# Mutating a minibinder against a putative 3-methyladenine DNA glycosylase

The target is a putative 3-methyladenine DNA glycosylase from the Bacteroidota/Chlorobiota group.

Target sequence: MTNRQKKTAPLVPFPERLDTSFYDRAEVVPVARELLGKILVTVFDGQRTAGRIVETEAYNGVIDRASHAWSGRRTRRTEVMFGPGGVAYVYLIYGIHHLFNVVTNRQDVPHAVLVRALEPLEGIPVMLKRTGKARLDDTLTRGPGNLSKAMGLHVAHTGTSLLGDEIFIADDGYRPRPGEIVATPRIGVDYAGEDAALPYRFYIKGNPYVSGSRRGAGSASGSAG

Starting binder: MTKWEKMALELADAFAEIAGTDRAREIAERVARTASIDAVWEIFDVARQNKEVTRRMLRVVRRLLEKYPLDSVRMQVSALENMAREAEAREQ

Co-folded model of the target and the binder:
């Protein structure tokens, strides 16, 4: 006699979440590359949304003219970057776009990774509602502003631990092949002088959610901040 | 002077004229003195508070994009377009 148990529905965590050792590393570029293929998850008001990370940018702290912490700048906005790795940093640019960053390294080393694009995996109806889009297309989570809106990310989430249950990054075992990872200059850092040319933007080749992927490597994101 | 710095100075000069306030002149002077991205972002924080400033700044930034085809200027156009749409929706 077999019993089929009714599946009881607490939110089921992914099998492996990234822990402190993933975030607390001396070099931000490897973290930015290794975030490709990981899954960003948010849970707000009981609503879970998840997307595979397909585009990132590294910001190399006090020596990087593109970083908010360039030359050791430490303001109310950037204070979170000087905290421990494994926390969210969300900032508002041009008054309209929330940009989600992962703080890395140890305390007082202001490294960060900007998440620029996701491939949606879970909670697409919630994402559509948040963005006001009528149907799924590859703009839903293409670009850092769009993905943050779709995932419900906001400046108030700055300082939220990525080791907790509201915002976290999971690993389902997917790995891009080495030949699938493209490195190019970052988008929108024209103010950074010579550092604007550093190849600190990473993305999964051919993925339709990558900002500018349909126009080739290095093309500018036209609508995301 | 870089293309971005030239663009930033022209943007700040236009902003000071369009907004016409002591606050706008102070921001423009800070851009001229420092060429900082933070001072440039403050222009947009002020512009979003005034529909007419937003609309006039959008025309300026579209011209700046033709002169300085930089990613940051494309982002400025997108931001002002969104601000303009938001202001129109509130007035329906």
């Amino acid at each position: 006699m077999t019993n089929r148990q009714k599946k009881t529905a607490p939110l089921v965590p992914f099998p492996e979440r990234l822990d402190t050792s993933f975030y607390d590393r001396a070099e931000v570029v490897p973290v930015a590359r290794e975030l490709l293929g990981k899954i960003l998850v948010t849970v707000f008001d009981g609503q879970r949304t998840a997307g595979r990370i397909v585009e990132t940018e590294a910001y190399n702290g006090v020596i990087d003219r593109a970083s908010h912490a360039w030359s050791g700048r430490r303001t109310r906005r950037t204070e979170v970057m000087f905290g421990p790795g494994g926390v969210a940093y969300v900032y508002l640019i041009y008054g309209i776009h929330h940009l989600f960053n992962v703080v890395t390294n140890r305390q007082d080393v202001p490294h960060a990774v900007l998440v620029r694009a996701l491939e949606p995996l879970e909670g697409i109806p919630v994402m559509l509602k948040r963005t006001g889009k009528a149907r799924l297309d590859d703009t839903l989570t293409r670009g850092p502003g769009n993905l943050s809106k779709a995932m419900g990310l906001h400046v108030a989430h700055t300082g939220t631990s990525l080791l907790g249950d509201e915002i976290f990054i999971a690993d389902d075992g997917y790995r891009p092949r080495p030949g699938e990872i493209v490195a190019t200059p970052r988008i929108g850092v024209d103010y950074a002088g010579e550092d604007a040319a550093l190849p600190y933007r990473f993305y999964i080749k051919g993925n339709p959610y990558v900002s500018g992927s349909r126009r080739g490597a290095g093309s500018a994101s036209g609508s995301a901040g | 002077m870089t293309k971005w710095e030239k663009m930033a100075l022209e943007l700040a000069d236009a902003f000071a004229e369009i907004a016409g306030t002591d606050r706008a002149r102070e921001i423009a002077e800070r851009v001229a003195r420092t060429a900082s991205i933070d001072a440039v972002w403050e222009i947009f924080d002020v512009a979003r508070q005034n529909k007419e400033v937003t609309r006039r700044m959008l025309r300026v930034v579209r011209r700046l994009l033709e002169k300085y085809p930089l990613d940051s200027v494309r982002m400025q156009v997108s931001a002002l377009e969104n601000m303009a749409r938001e202001a129109e929706a509130r007035e329906q």

All structures and outcomes here are computed predictions rather than measurements, and real binding may differ.

## 1. Candidate D71L

With the starting binder as the template, what does leucine in place of aspartate do in helix 5?

Result: Predicted affinity decreases. Binder D71 hydrogen-bonds to target D190 through its backbone, which leucine could also do. The candidate has no reliable binding pose, so the contacts leave the drop unexplained.

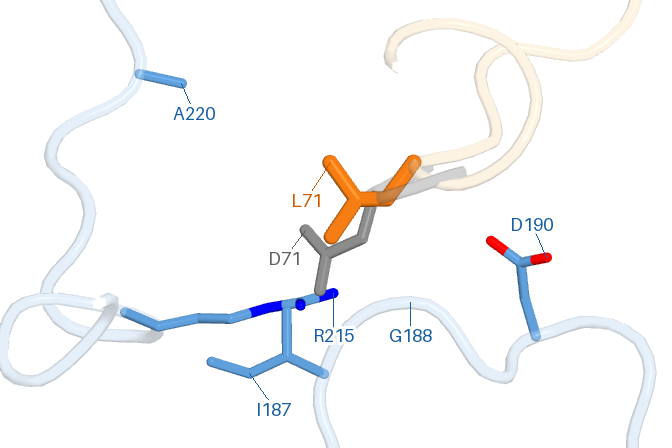
D71L near target G188 and D190, with the old side chain gray, the new one orange and target residues blue. Each close-up shows one of several predicted models, with close polar atoms joined by dashes; some don't hold up in repeat predictions, and the text doesn't count them.

## 2. Candidate Q76Y

How does an aromatic ring fare further along helix 5?

Result: The candidate ranks far lower. Binder Q76 rests against target Y94, whereas the tyrosine version cannot be placed with confidence. The rigid ring may be too bulky here.

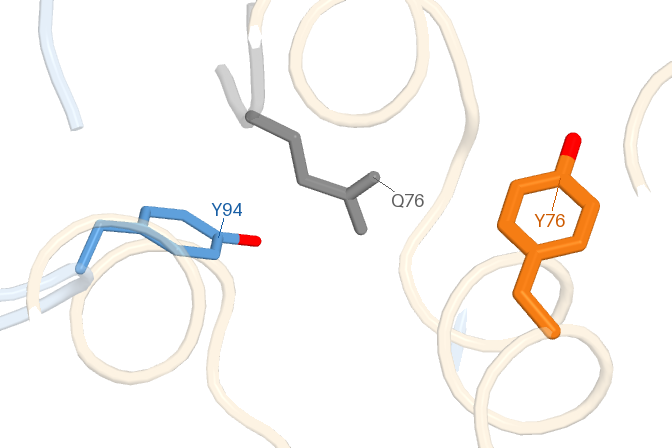
Q76Y beside target Y94, overlaid on the template's pose.

## 3. Candidate N82E

What follows when a helix 5 amide becomes a longer, acidic side chain?

Result: Predicted affinity increases greatly, and this becomes the template. Both side chains touch target I96, but binder D38 gains a salt bridge to target R77, while binder R48 and M83 gain contact with target I96 and G95, respectively. Glutamate may help the whole binder seat better.

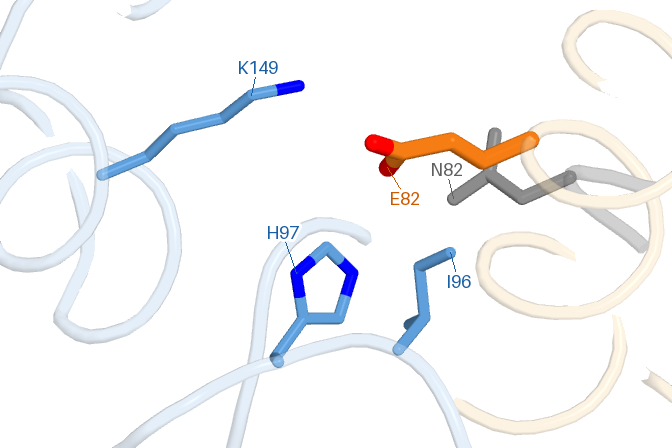
N82E with target I96, H97 and K149.

## 4. Candidate W4M/L70S

What is the effect of smaller side chains in helix 1 and the loop before helix 5?

Result: The pair is predicted to weaken binding sharply. In the template, binder W4 lies against target D190 and Y191, and binder L70 against D190. No dependable pose remains, perhaps because this cover is lost, though neither mutation is tested alone.

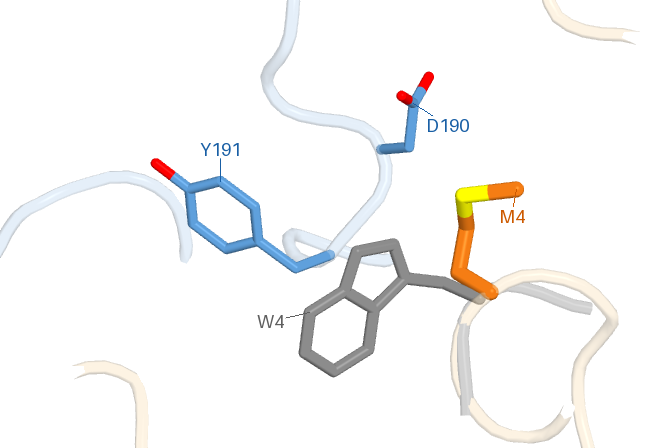
W4M near target D190 and Y191, overlaid on the template's pose.

## 5. Candidate Q76L

How does leucine compare with glutamine in helix 5?

Result: It ranks lower. Leucine still touches target Y94, and binder S72 gains hydrogen bonds to the target backbone. However, binder R48 leaves target I96 and binder M83 leaves target G95, suggesting that the branched side chain shifts the fit.

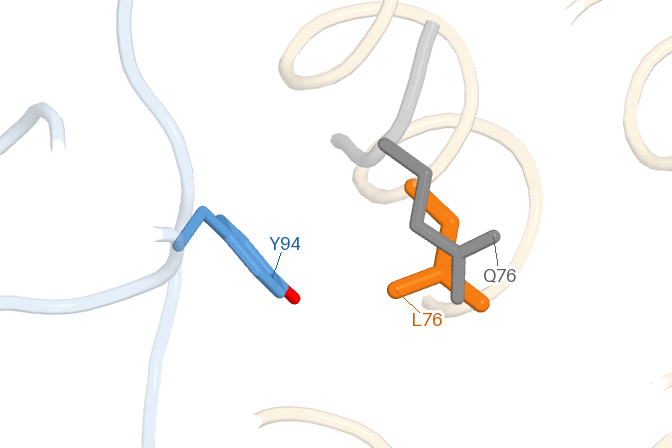
Q76L beside target Y94.

## 6. Candidate W4I/Q76M

What happens with isoleucine in helix 1 and methionine in helix 5?

Result: Predicted affinity decreases steeply. The pose is too uncertain to show what replaces binder W4 against target D190 and Y191, or binder Q76 against target Y94. As in candidate 4, losing tryptophan's broad ring is a plausible but unisolated cause.

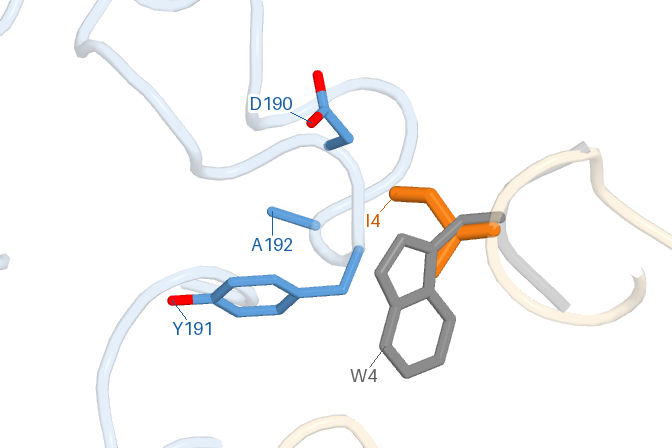
W4I near target D190, Y191 and A192, overlaid on the template's pose.

## 7. Candidate S72H/E86A

How does helix 5 respond to gaining a ring and losing an acid?

Result: The candidate ranks lower. Binder H72 trades serine's hydrogen bonds with target D190 for bonds to target Y94 and the G188 backbone. Binder A86 loses a marginal contact with target I96, and binder R48 and M83 lose the same contacts as in candidate 5. The losses may outweigh the new bonds.

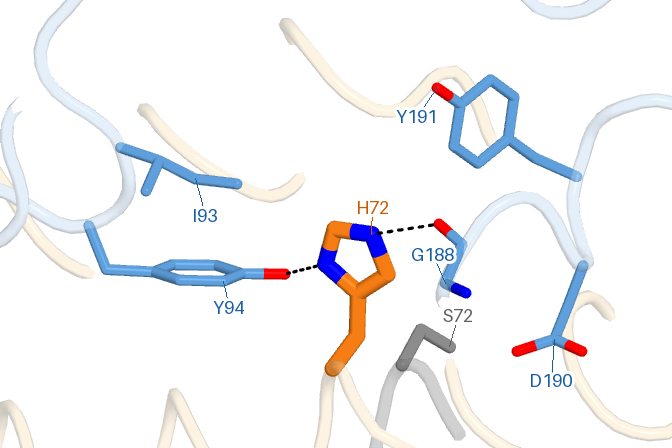
S72H among target Y94, G188 and D190.

## 8. Candidate D38E/M83E

What does placing glutamate in both helices 3 and 5 do?

Result: It is predicted to weaken binding greatly. Binder E38 keeps aspartate's charge but loses its salt bridge to target R77, which pairs with binder D45 instead. Binder E83 retains target I96 but loses G95, and binder W4 and W41 shed some packing. Either the longer acid at 38 or the new charge beside nonpolar I96 could be responsible.

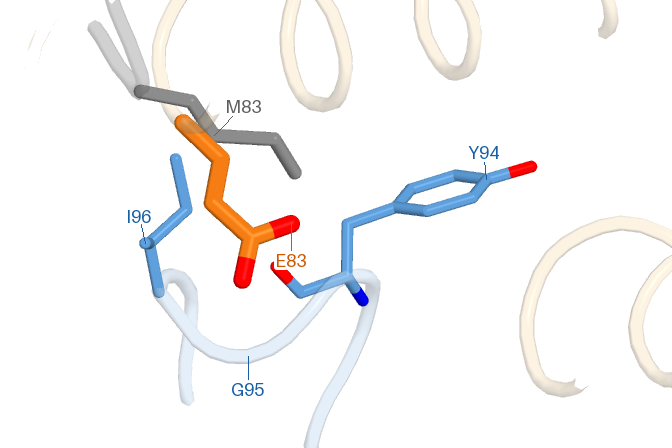
M83E with target Y94, G95 and I96.

## 9. Candidate M75L

Does exchanging one nonpolar helix 5 residue for another matter?

Result: Predicted affinity is essentially unchanged, and the template stays. Binder L75 keeps methionine's contact with target Y94 but not those with I187 and G188, which therefore seem to contribute little.

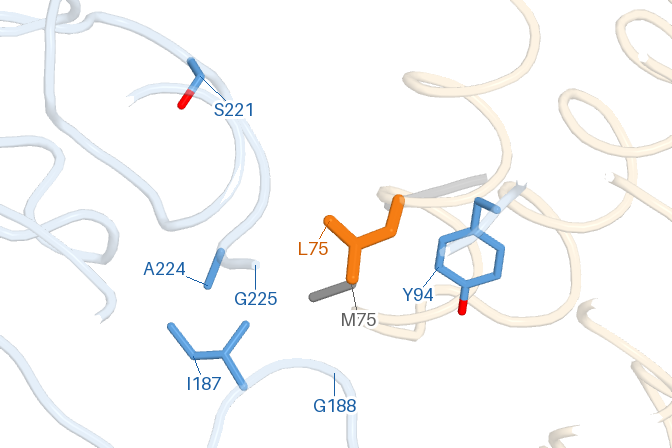
M75L near target Y94, I187 and G188.

## 10. Candidate I37W/W41L

What if tryptophan moves one turn back along helix 3?

Result: Predicted affinity decreases. Binder W37 keeps isoleucine's contact with target Y191 and adds H68, Y91 and I93. Binder L41 still meets target I93 and Y94 but gives up H68, R77 and Y91. The relocated ring apparently does not compensate.

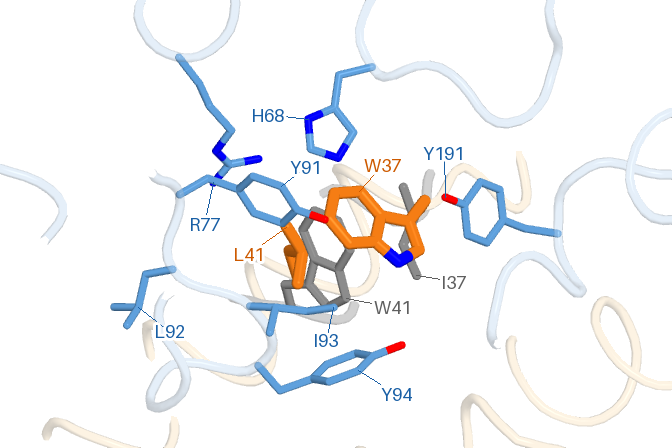
I37W/W41L among target H68, Y91, I93, Y94 and Y191.

## 11. Candidate W41N/R48T

How do two small polar residues fare in helix 3?

Result: The candidate ranks higher and becomes the template. Where tryptophan offered packing, binder N41 hydrogen-bonds to target Y91 and the backbone of L92 and Y94. An amide both donates and accepts hydrogen bonds, which probably suits this stretch of backbone. Binder T48 loses arginine's bond to the target G95 backbone, while binder D45 gains a salt bridge to target R77. The gain belongs to the two mutations jointly.

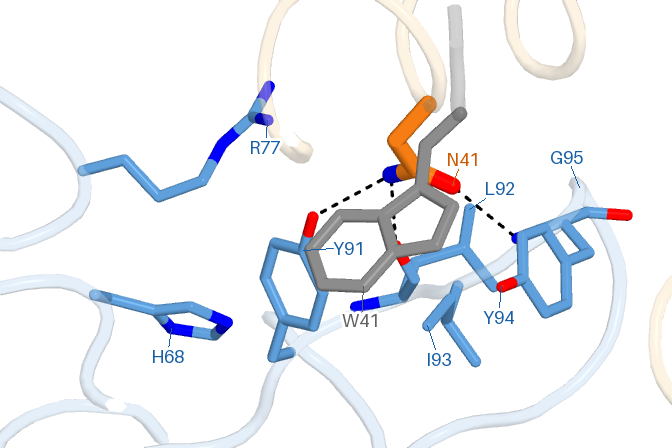
W41N with target Y91, L92, I93 and Y94.

## 12. Candidate S72T/E82N

What comes of adding a methyl group at 72 and restoring asparagine at 82 in helix 5?

Result: The pair ranks far lower. Binder T72 loses serine's side-chain bond to target D190, though it bonds to the G188 backbone. Binder N82 gives up glutamate's packing against target I96 and hydrogen bond to H97, and binder N41 loses its bonds to the target backbone. This fits the value of E82 in candidate 3, but threonine may share the blame.

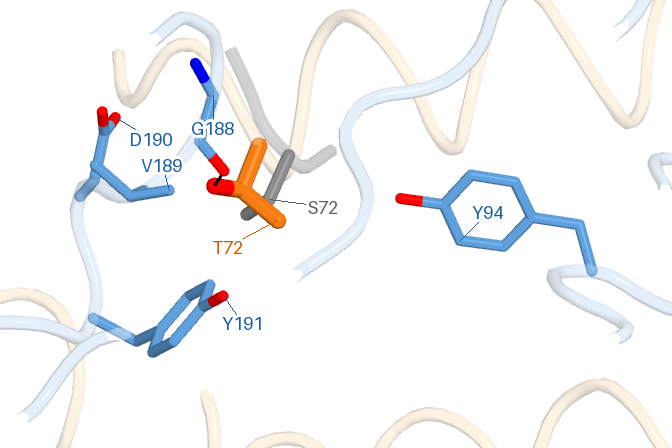
S72T near target G188, D190 and Y191.

## 13. Candidate F44Q

What changes when glutamine replaces a helix 3 phenylalanine?

Result: Predicted affinity decreases sharply. Both residues touch target Y94, but binder N41 loses its hydrogen bonds to target Y91, L92 and Y94. The phenyl ring may hold this segment in position for those bonds.

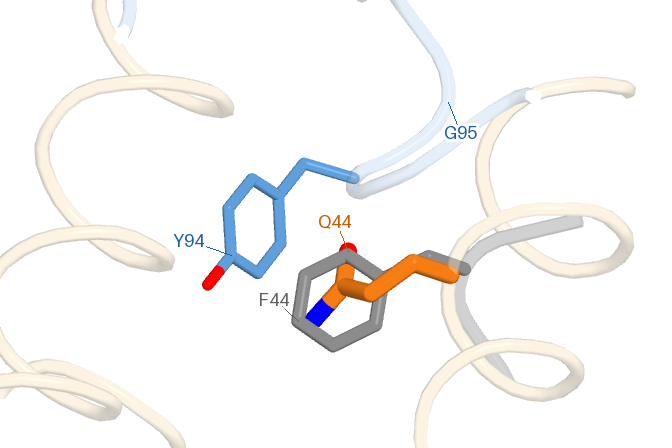
F44Q beside target Y94 and G95.

## 14. Candidate S72Q/Q76M

How do glutamine and methionine behave one turn apart in helix 5?

Result: They are predicted to strengthen binding, and both enter the template. Binder Q72 exchanges serine's bonds with target D190 for bonds to target Y94 and the G188 backbone, and lies against Y94 and Y191. Binder M76 keeps the Y94 contact, perhaps fitting the ring more flexibly than leucine or tyrosine. Histidine at 72 makes similar bonds in candidate 7, so those bonds alone do not explain the gain.

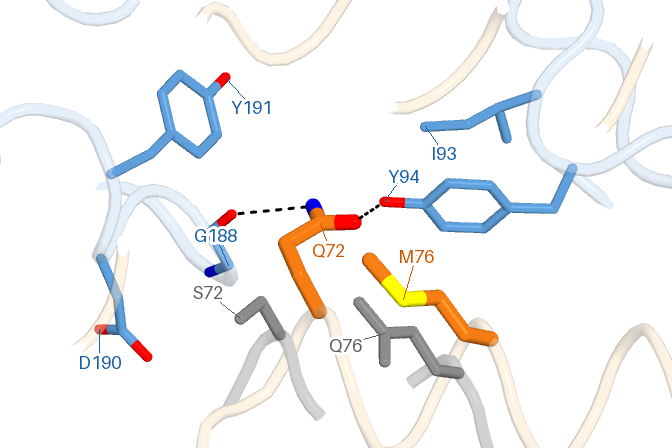
S72Q/Q76M with target Y94, G188 and Y191.

## 15. Candidate F44Y/L70R

What do a hydroxyl in helix 3 and a positive charge in the loop before helix 5 bring?

Result: Predicted affinity decreases greatly. Binder R70 touches target D190 as leucine does, without forming a salt bridge. Binder Y44 stays against target Y94, which loses binder M75 and gains binder A79. The hydroxyl may disturb this packing, but its effect cannot be separated from arginine's.

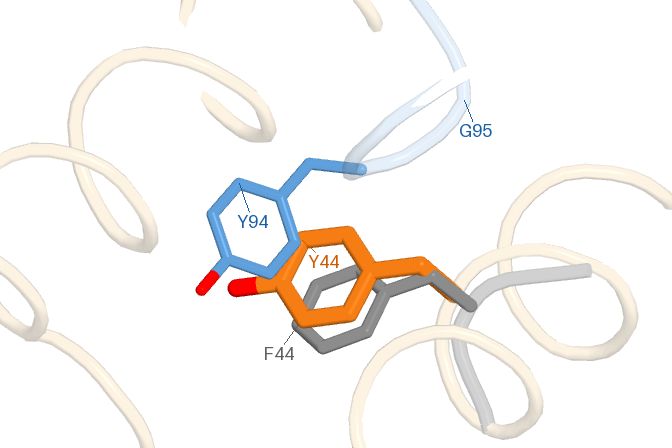
F44Y beside target Y94 and G95.

## 16. Candidate D38W/A79W

What happens when helices 3 and 5 each receive a tryptophan?

Result: The candidate ranks far lower, with no trustworthy pose. In the template, binder D38 hydrogen-bonds to target T75 and Y91 and pairs with R77, while binder A79 only grazes target Y94 and I96. Tryptophan cannot supply the salt bridge, and either ring may crowd the interface.

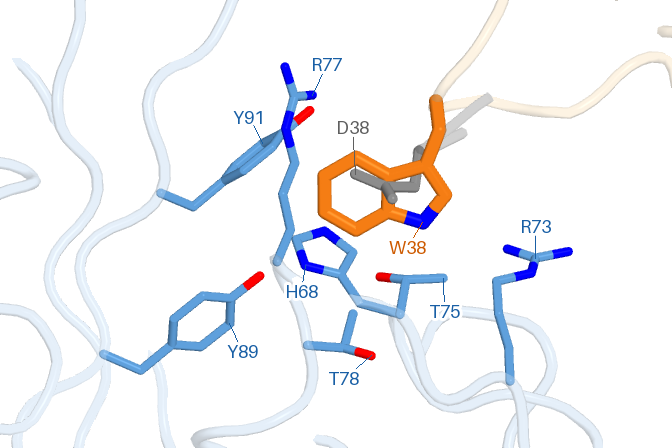
D38W among target T75, R77 and Y91.

## What the predictions favor

The best design overall is candidate 14, which carries W41N/R48T/S72Q/Q76M/N82E. It ranks far above the start and has a confidently predicted interface.

Final binder: MTKWEKMALELADAFAEIAGTDRAREIAERVARTASIDAVNEIFDVATQNKEVTRRMLRVVRRLLEKYPLDQVRMMVSALEEMAREAEAREQ

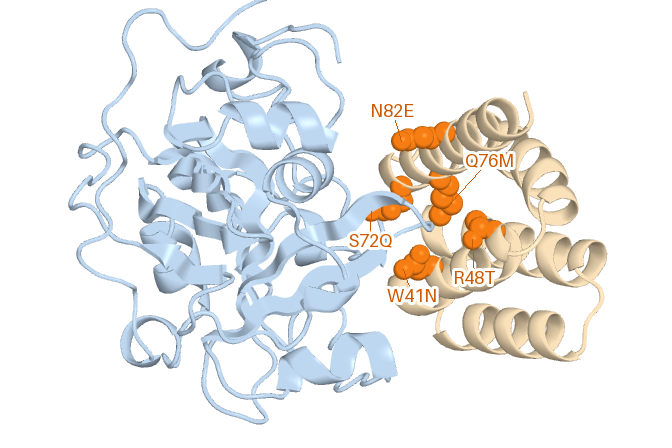
The final complex, with the target pale blue, the binder pale orange and side chains that differ from the start as orange spheres.

The predictions favor surrounding target Y94 with phenylalanine at binder position 44, methionine or leucine at 75, and methionine at 76 paired with glutamine at 72. In helix 3, they favor asparagine at 41, tested with threonine at 48, for bonding to the target backbone, and aspartates at 38 and 45 facing target R77. Glutamate at binder 82, beside target I96, gives the clearest single gain, while binder W4 and I37 cover target Y191.

They disfavor leucine at binder 71, leucine or tyrosine at 76, and glutamine at 44. Less directly, paired mutations warn against replacing binder W4, D38, L70 or M83.